Student: The target is a DUF739 family protein: MGFDYAKLKGRITEIYGSQSEFAKAMELSERSISLKLNGRVPFSQPEISRALALLNLDVTQASDYFFALKVQ

The starting nanobody, numbered sequentially along its chain, is: QVQLQESGGGLVQAGGSLRLSCAASGYTISSIAMAWYRQAPGKEREFVAAIFSNGITFYADSVKGRFTISRDNAKNTVYLQMNSLKPEDTAVYYCAAVIIETDYQRLYWGQGTQVTVSS

Modelled complex:
Amino acid sequence: MGFDYAKLKGRITEIYGSQSEFAKAMELSERSISLKLNGRVPFSQPEISRALALLNLDVTQASDYFFALKVQ
Amino acid sequence: QVQLQESGGGLVQAGGSLRLSCAASGYTISSIAMAWYRQAPGKEREFVAAIFSNGITFYADSVKGRFTISRDNAKNTVYLQMNSLKPEDTAVYYCAAVIIETDYQRLYWGQGTQVTVSS
């Protein structure tokens, strides 16, 4: 059972239009963002905090975007 | 191989408090993120709280201000202090460890501890 980033991916598209633009804002490579969104590499705590700020989300919304679980 | 054992669950009246413990063995948890999730009957397992190795915490909105996650690295243990309990907090509570194996992150789970909050 791993993390479900579907809501996060949707928000990235809504705010930045693409994962490439989000990666630039995060100061991370496109490959790094891809690995994190595919559950291969975790988001660090500073990365979660930065992402929330860049996506105009409050810290209380972190659970839906970063800690939701995949079904099955 | 990590093993997680939750304890401290039970029956409590609304407004009461419980403290859950999660003792880890087979792995030192000081450098990883730890979390609590819960699952009510017929519902999906949902996030409750997380604590990172640097001490920073995240909470589900439904428990913010009432629950506190903490860790004691000397005891290799994570806690969930649950105050102002409500009937909707009734669930099996699971401890989780986020561990990187080779090039893939994994969640490891305890067996769970039942919390029942009566009105």

Every structure and binding effect discussed here is a computational prediction, not a measurement.

What does the first round's substitution, F52M in the binder's CDR2, do?

Tutor: Predicted affinity falls. The F52 ring rests against the target's Q45, I48 and F67, and flexible methionine may fill that space less well. The variant has no reliable pose in which to check this.

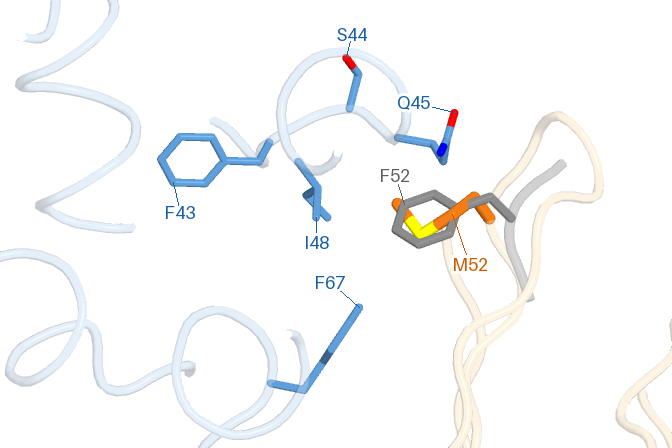
F52M near target Q45, I48 and F67, with the old side chain gray, the new one orange and target residues blue. Here and below, any dashes link polar atoms that lie close in one sampled model; some don't hold up in repeat predictions, and the text doesn't count them.

Student: What about N54D, in the same loop?

Tutor: The calculation disfavors it. N54 hydrogen-bonds to the target's Q45. Aspartate is similar in size, but its side chain is charged and cannot donate a hydrogen bond. Either difference could matter, though its placement is uncertain.

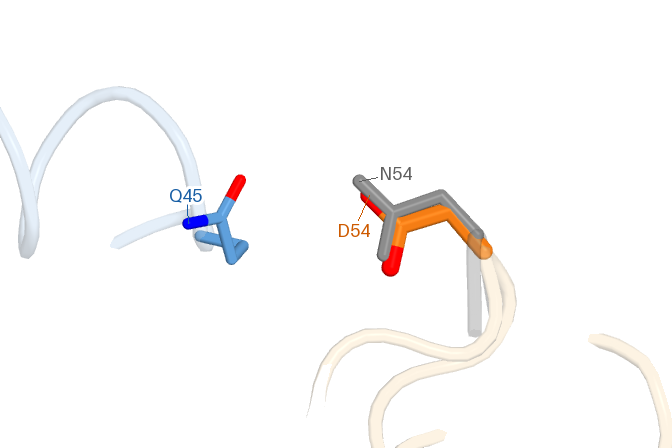
N54D beside target Q45.

Student: And L107Y, in CDR3?

Tutor: Predicted affinity falls sharply. L107 lies against G2 and F3 at the target's N-terminus. Tyrosine may be too bulky or polar there, but no dependable model shows its contacts.

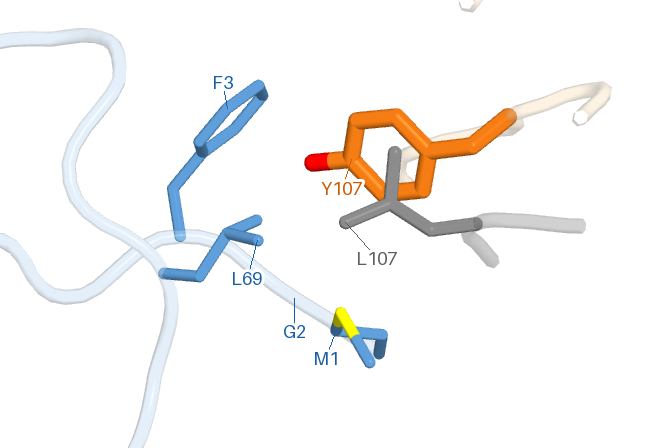
L107Y with target M1, G2, F3 and L69.

Student: How does F52Q fare?

Tutor: It is disfavored by the calculation, and its binding mode is unresolved. A polar amide is probably a poor substitute for a ring beside the target's hydrophobic I48 and F67. The starting design remains the parent sequence.

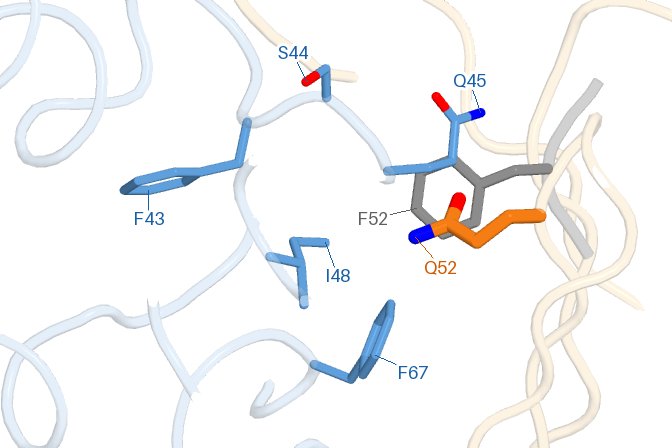
F52Q near target Q45, I48 and F67.

Student: What happens with D103G, in CDR3?

Tutor: Predicted affinity rises, and D103G enters the parent sequence. Both residues hydrogen-bond to the target's R40 through their backbone, so that bond needs no acidic side chain. The unchanged contact doesn't explain the gain, although glycine may let the loop bend more comfortably.

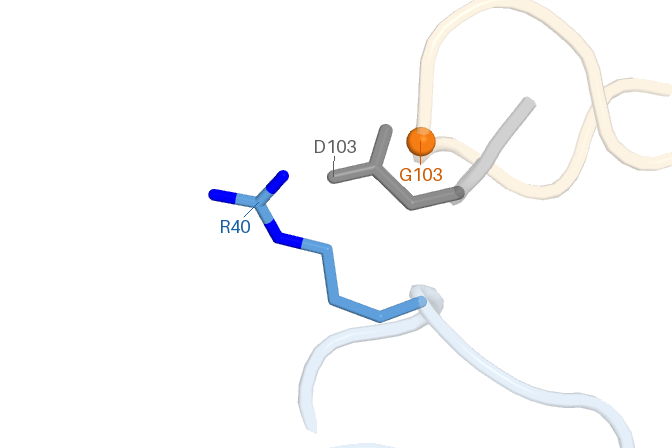
D103G beside target R40.

Student: With that in place, what does F52G do?

Tutor: Predicted affinity falls. Glycine gives up the ring's packing on target I48 and F67 and only grazes Q45. The binder's I56 picks up target P46, but N54 loses its bond to target Q45 and F58 loses touch with target V59. The ring seems to help seat its neighbors too.

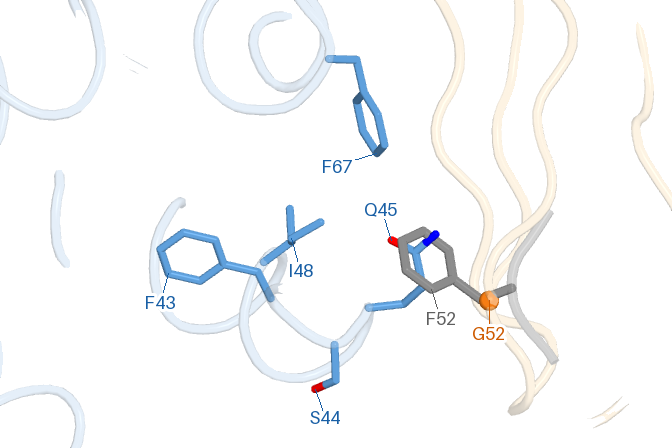
F52G near target Q45, I48 and F67.

Student: And F58N, further along CDR2?

Tutor: The calculation strongly disfavors it. F58 spans a largely hydrophobic patch made of the target's Q45, I48, V59, A62 and F67. The variant cannot be placed with confidence, but small, polar asparagine is unlikely to cover that surface.

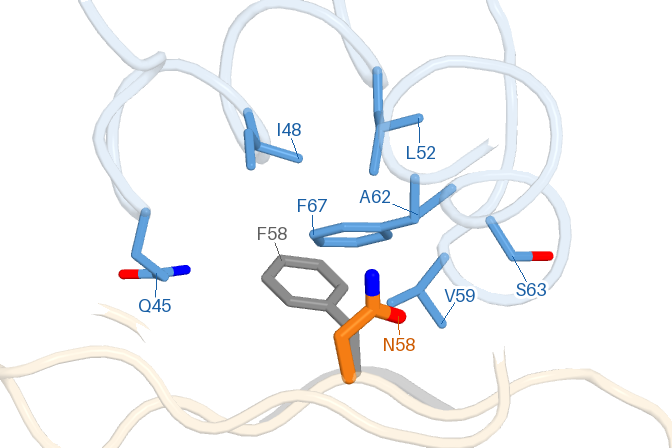
F58N laid onto the earlier design's pose, near target Q45, I48, V59, A62 and F67.

Student: What does the round with I29V, in CDR1, show?

Tutor: A rise in predicted affinity, so I29V joins D103G in the parent sequence. Neither residue keeps steady contact with the target, suggesting an indirect effect. Elsewhere, the binder's N54 now packs against target Q45, and Q105 shifts its backbone hydrogen bond from target G39 to R40.

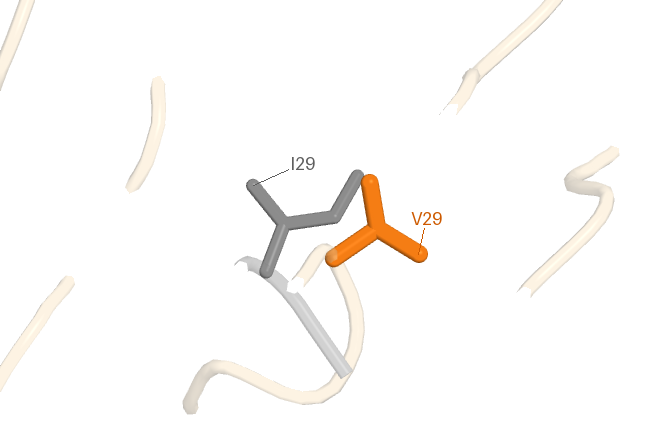
I29V, with no target residue close enough to be drawn.

Student: What if that CDR3 glutamine changes, as in Q105I?

Tutor: Predicted affinity falls steeply. Q105 touches the target's F3, V41 and P42, hydrogen-bonds to the G39 backbone, and pairs its own backbone with that of R40. Isoleucine contacts F3, G39 and P42 but makes neither bond, which may contribute to the cost. The binder's K64 gains contact with target T60, evidently without compensating.

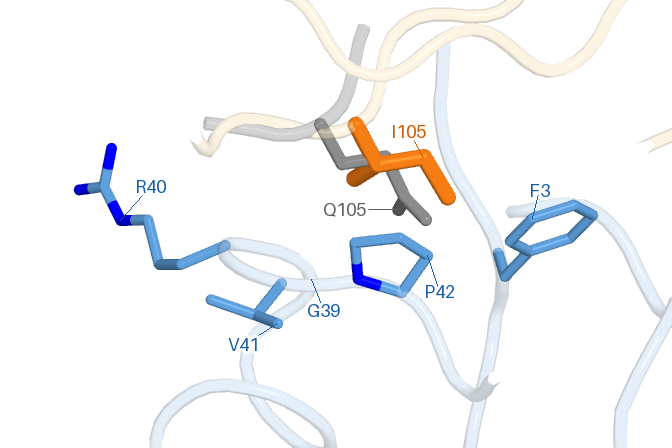
Q105I among target F3, G39, R40, V41 and P42.

Student: And Q105Y?

Tutor: It is disfavored by the calculation. Tyrosine lies along the target's F3 and G39 through P42 and keeps the backbone bond with R40, while K64 again reaches target T60. The bond to G39 is missing, and broader packing apparently brings no net benefit.

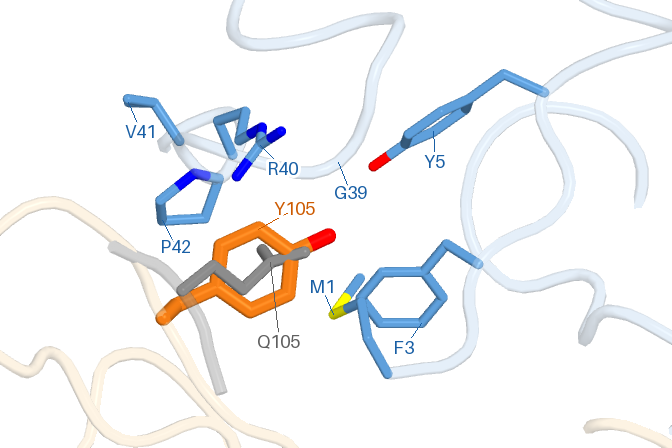
Q105Y among target F3, Y5 and G39 through P42.

Student: How about a positive charge there, Q105K?

Tutor: That brings a large fall in predicted affinity. Lysine retains the packing and the R40 backbone bond, and trades the hydrogen bond to target G39 for one to Y5. Those contacts hardly explain so large a loss, though a charge near the target's R40 may be unwelcome.

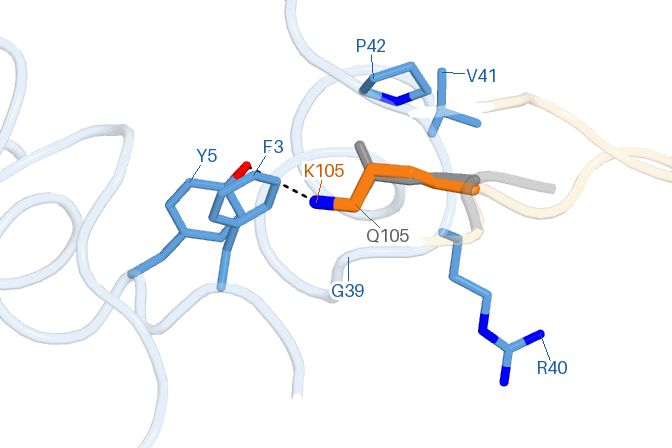
Q105K with target F3, Y5, G39, R40 and P42.

Student: What does F52M do now that the parent sequence carries D103G and I29V?

Tutor: Here the calculation disfavors it heavily. The ring that meets target Q45, I48 and F67 is gone, and again no trustworthy pose emerges. Those two substitutions do not appear to make it dispensable.

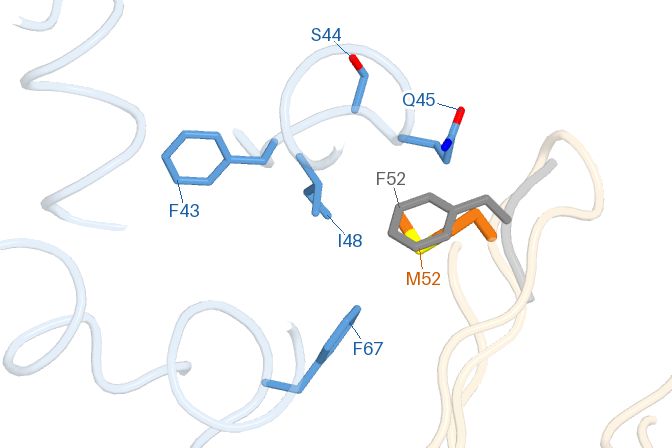
F52M beside target F43, S44, Q45, I48 and F67.

Student: And a branched side chain, F52I?

Tutor: Predicted affinity falls a long way. Isoleucine's contacts are uncertain, but the series suggests that hydrophobicity alone is not enough. The surface formed by target Q45, I48 and F67 seems to suit phenylalanine's size and flat shape.

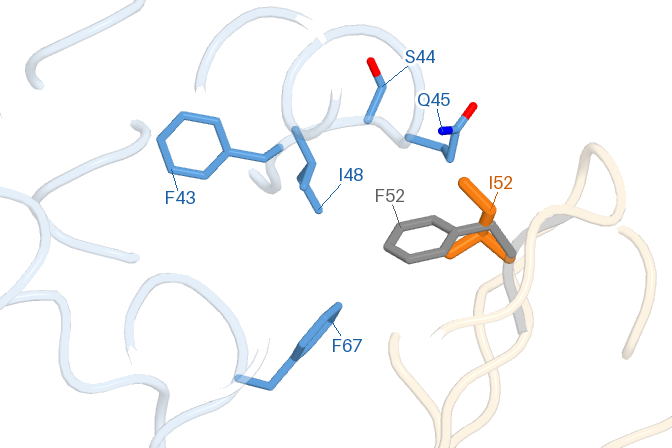
F52I laid onto the earlier design's pose, near target Q45, I48 and F67.

Student: Back in CDR3, what comes of Q105V?

Tutor: Predicted affinity is about level, so the parent sequence keeps Q105. Valine nestles against target F3, G39, V41 and P42, replacing glutamine's hydrogen bonds with a backbone bond to G39. The binder's L107 also gains target G2 and L69, and K64 gains T60. Unlike isoleucine, tyrosine and lysine, both valine and glutamine bond to G39, which may be why they fare better.

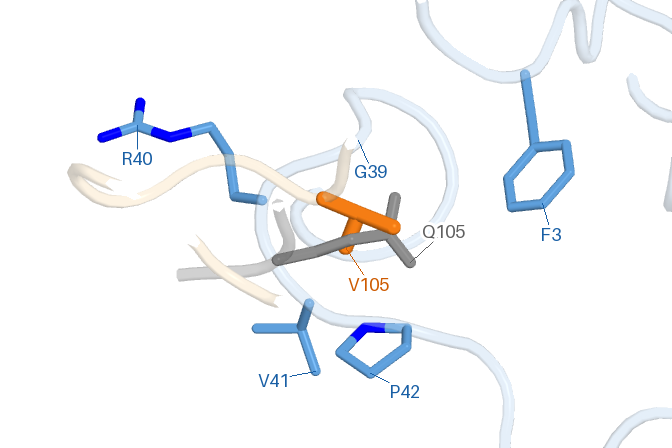
Q105V among target F3, G39, R40, V41 and P42.

Student: What about I56G, in CDR2?

Tutor: Predicted affinity rises markedly, and I56G is carried forward. Isoleucine leans on the target's Q45, whereas glycine scarcely reaches it. Meanwhile F52 gains target S44, K64 meets T60, and the Q105 backbone bond returns from target R40 to G39. The binder's N54 and W109 lose their packing on Q45 and M1, respectively. Perhaps removing the side chain lets CDR2 settle more closely, so a contact is not necessarily a benefit.

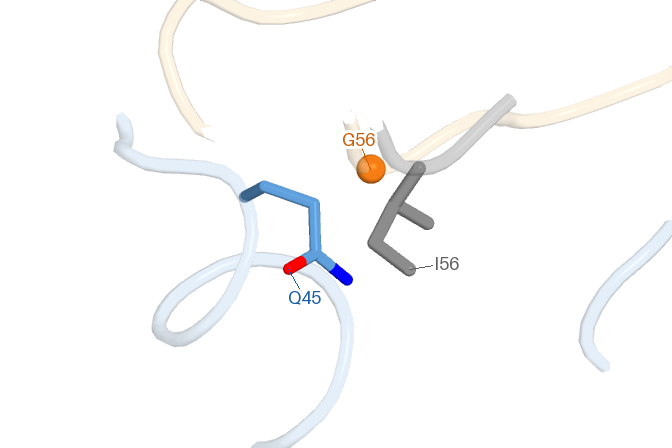
I56G beside target Q45.

Student: And Y104D, in CDR3?

Tutor: The calculation shows no clear preference, and Y104 stays. Tyrosine rests against the target's R40, while aspartate forms a salt bridge with it. The attraction may merely offset the lost packing and the cost of drawing charges away from water.

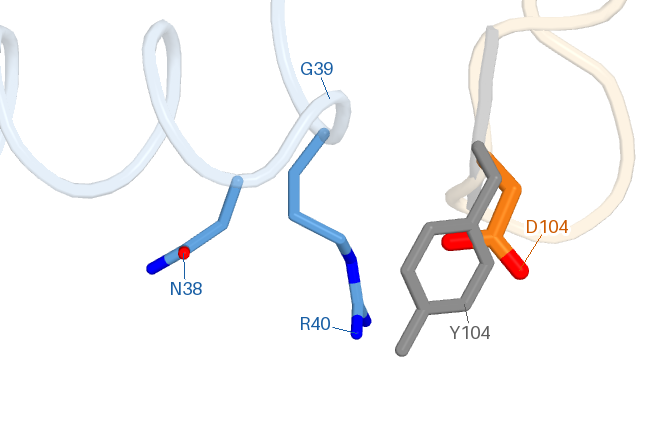
Y104D near target N38, G39 and R40.

Student: Which design ranks best overall?

Tutor: The one carrying I29V, I56G and D103G, with predicted affinity far above that of the start: QVQLQESGGGLVQAGGSLRLSCAASGYTVSSIAMAWYRQAPGKEREFVAAIFSNGGTFYADSVKGRFTISRDNAKNTVYLQMNSLKPEDTAVYYCAAVIIETGYQRLYWGQGTQVTVSS

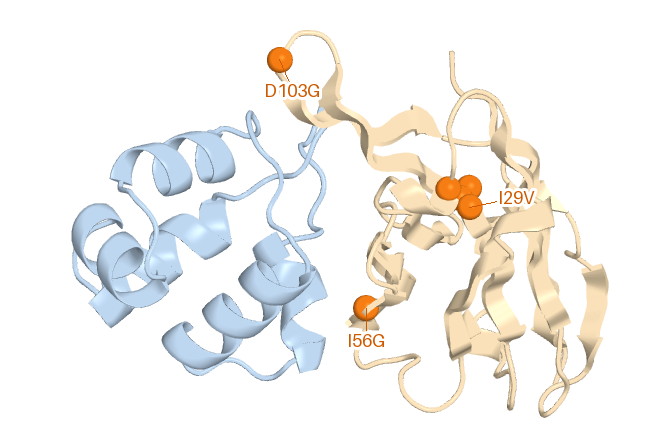
The whole final complex, with the target pale blue, the binder pale orange and side chains that differ from the start as orange spheres.

Student: So what does this target want from a binder?

Tutor: The predictions favor phenylalanine at binder positions 52 and 58, covering the target's Q45, I48 and F67, with neutral N54 hydrogen-bonding to Q45. Framework residues Y37, R45, F47 and W109 extend the modelled interface around target F67 and L69, though no round varies them.

In CDR3, they favor leucine over tyrosine at 107, beside target G2 and F3. Position 105 suits glutamine or valine, which pack against target F3 and P42 and bond to G39, while 104 accepts tyrosine or aspartate opposite R40. Smaller residues are favored elsewhere: glycine at 56 above all, glycine at 103 and valine at 29.

The calculation argues against giving up either CDR2 ring, putting aspartate at 54 or tyrosine at 107, and using isoleucine, tyrosine or lysine at 105.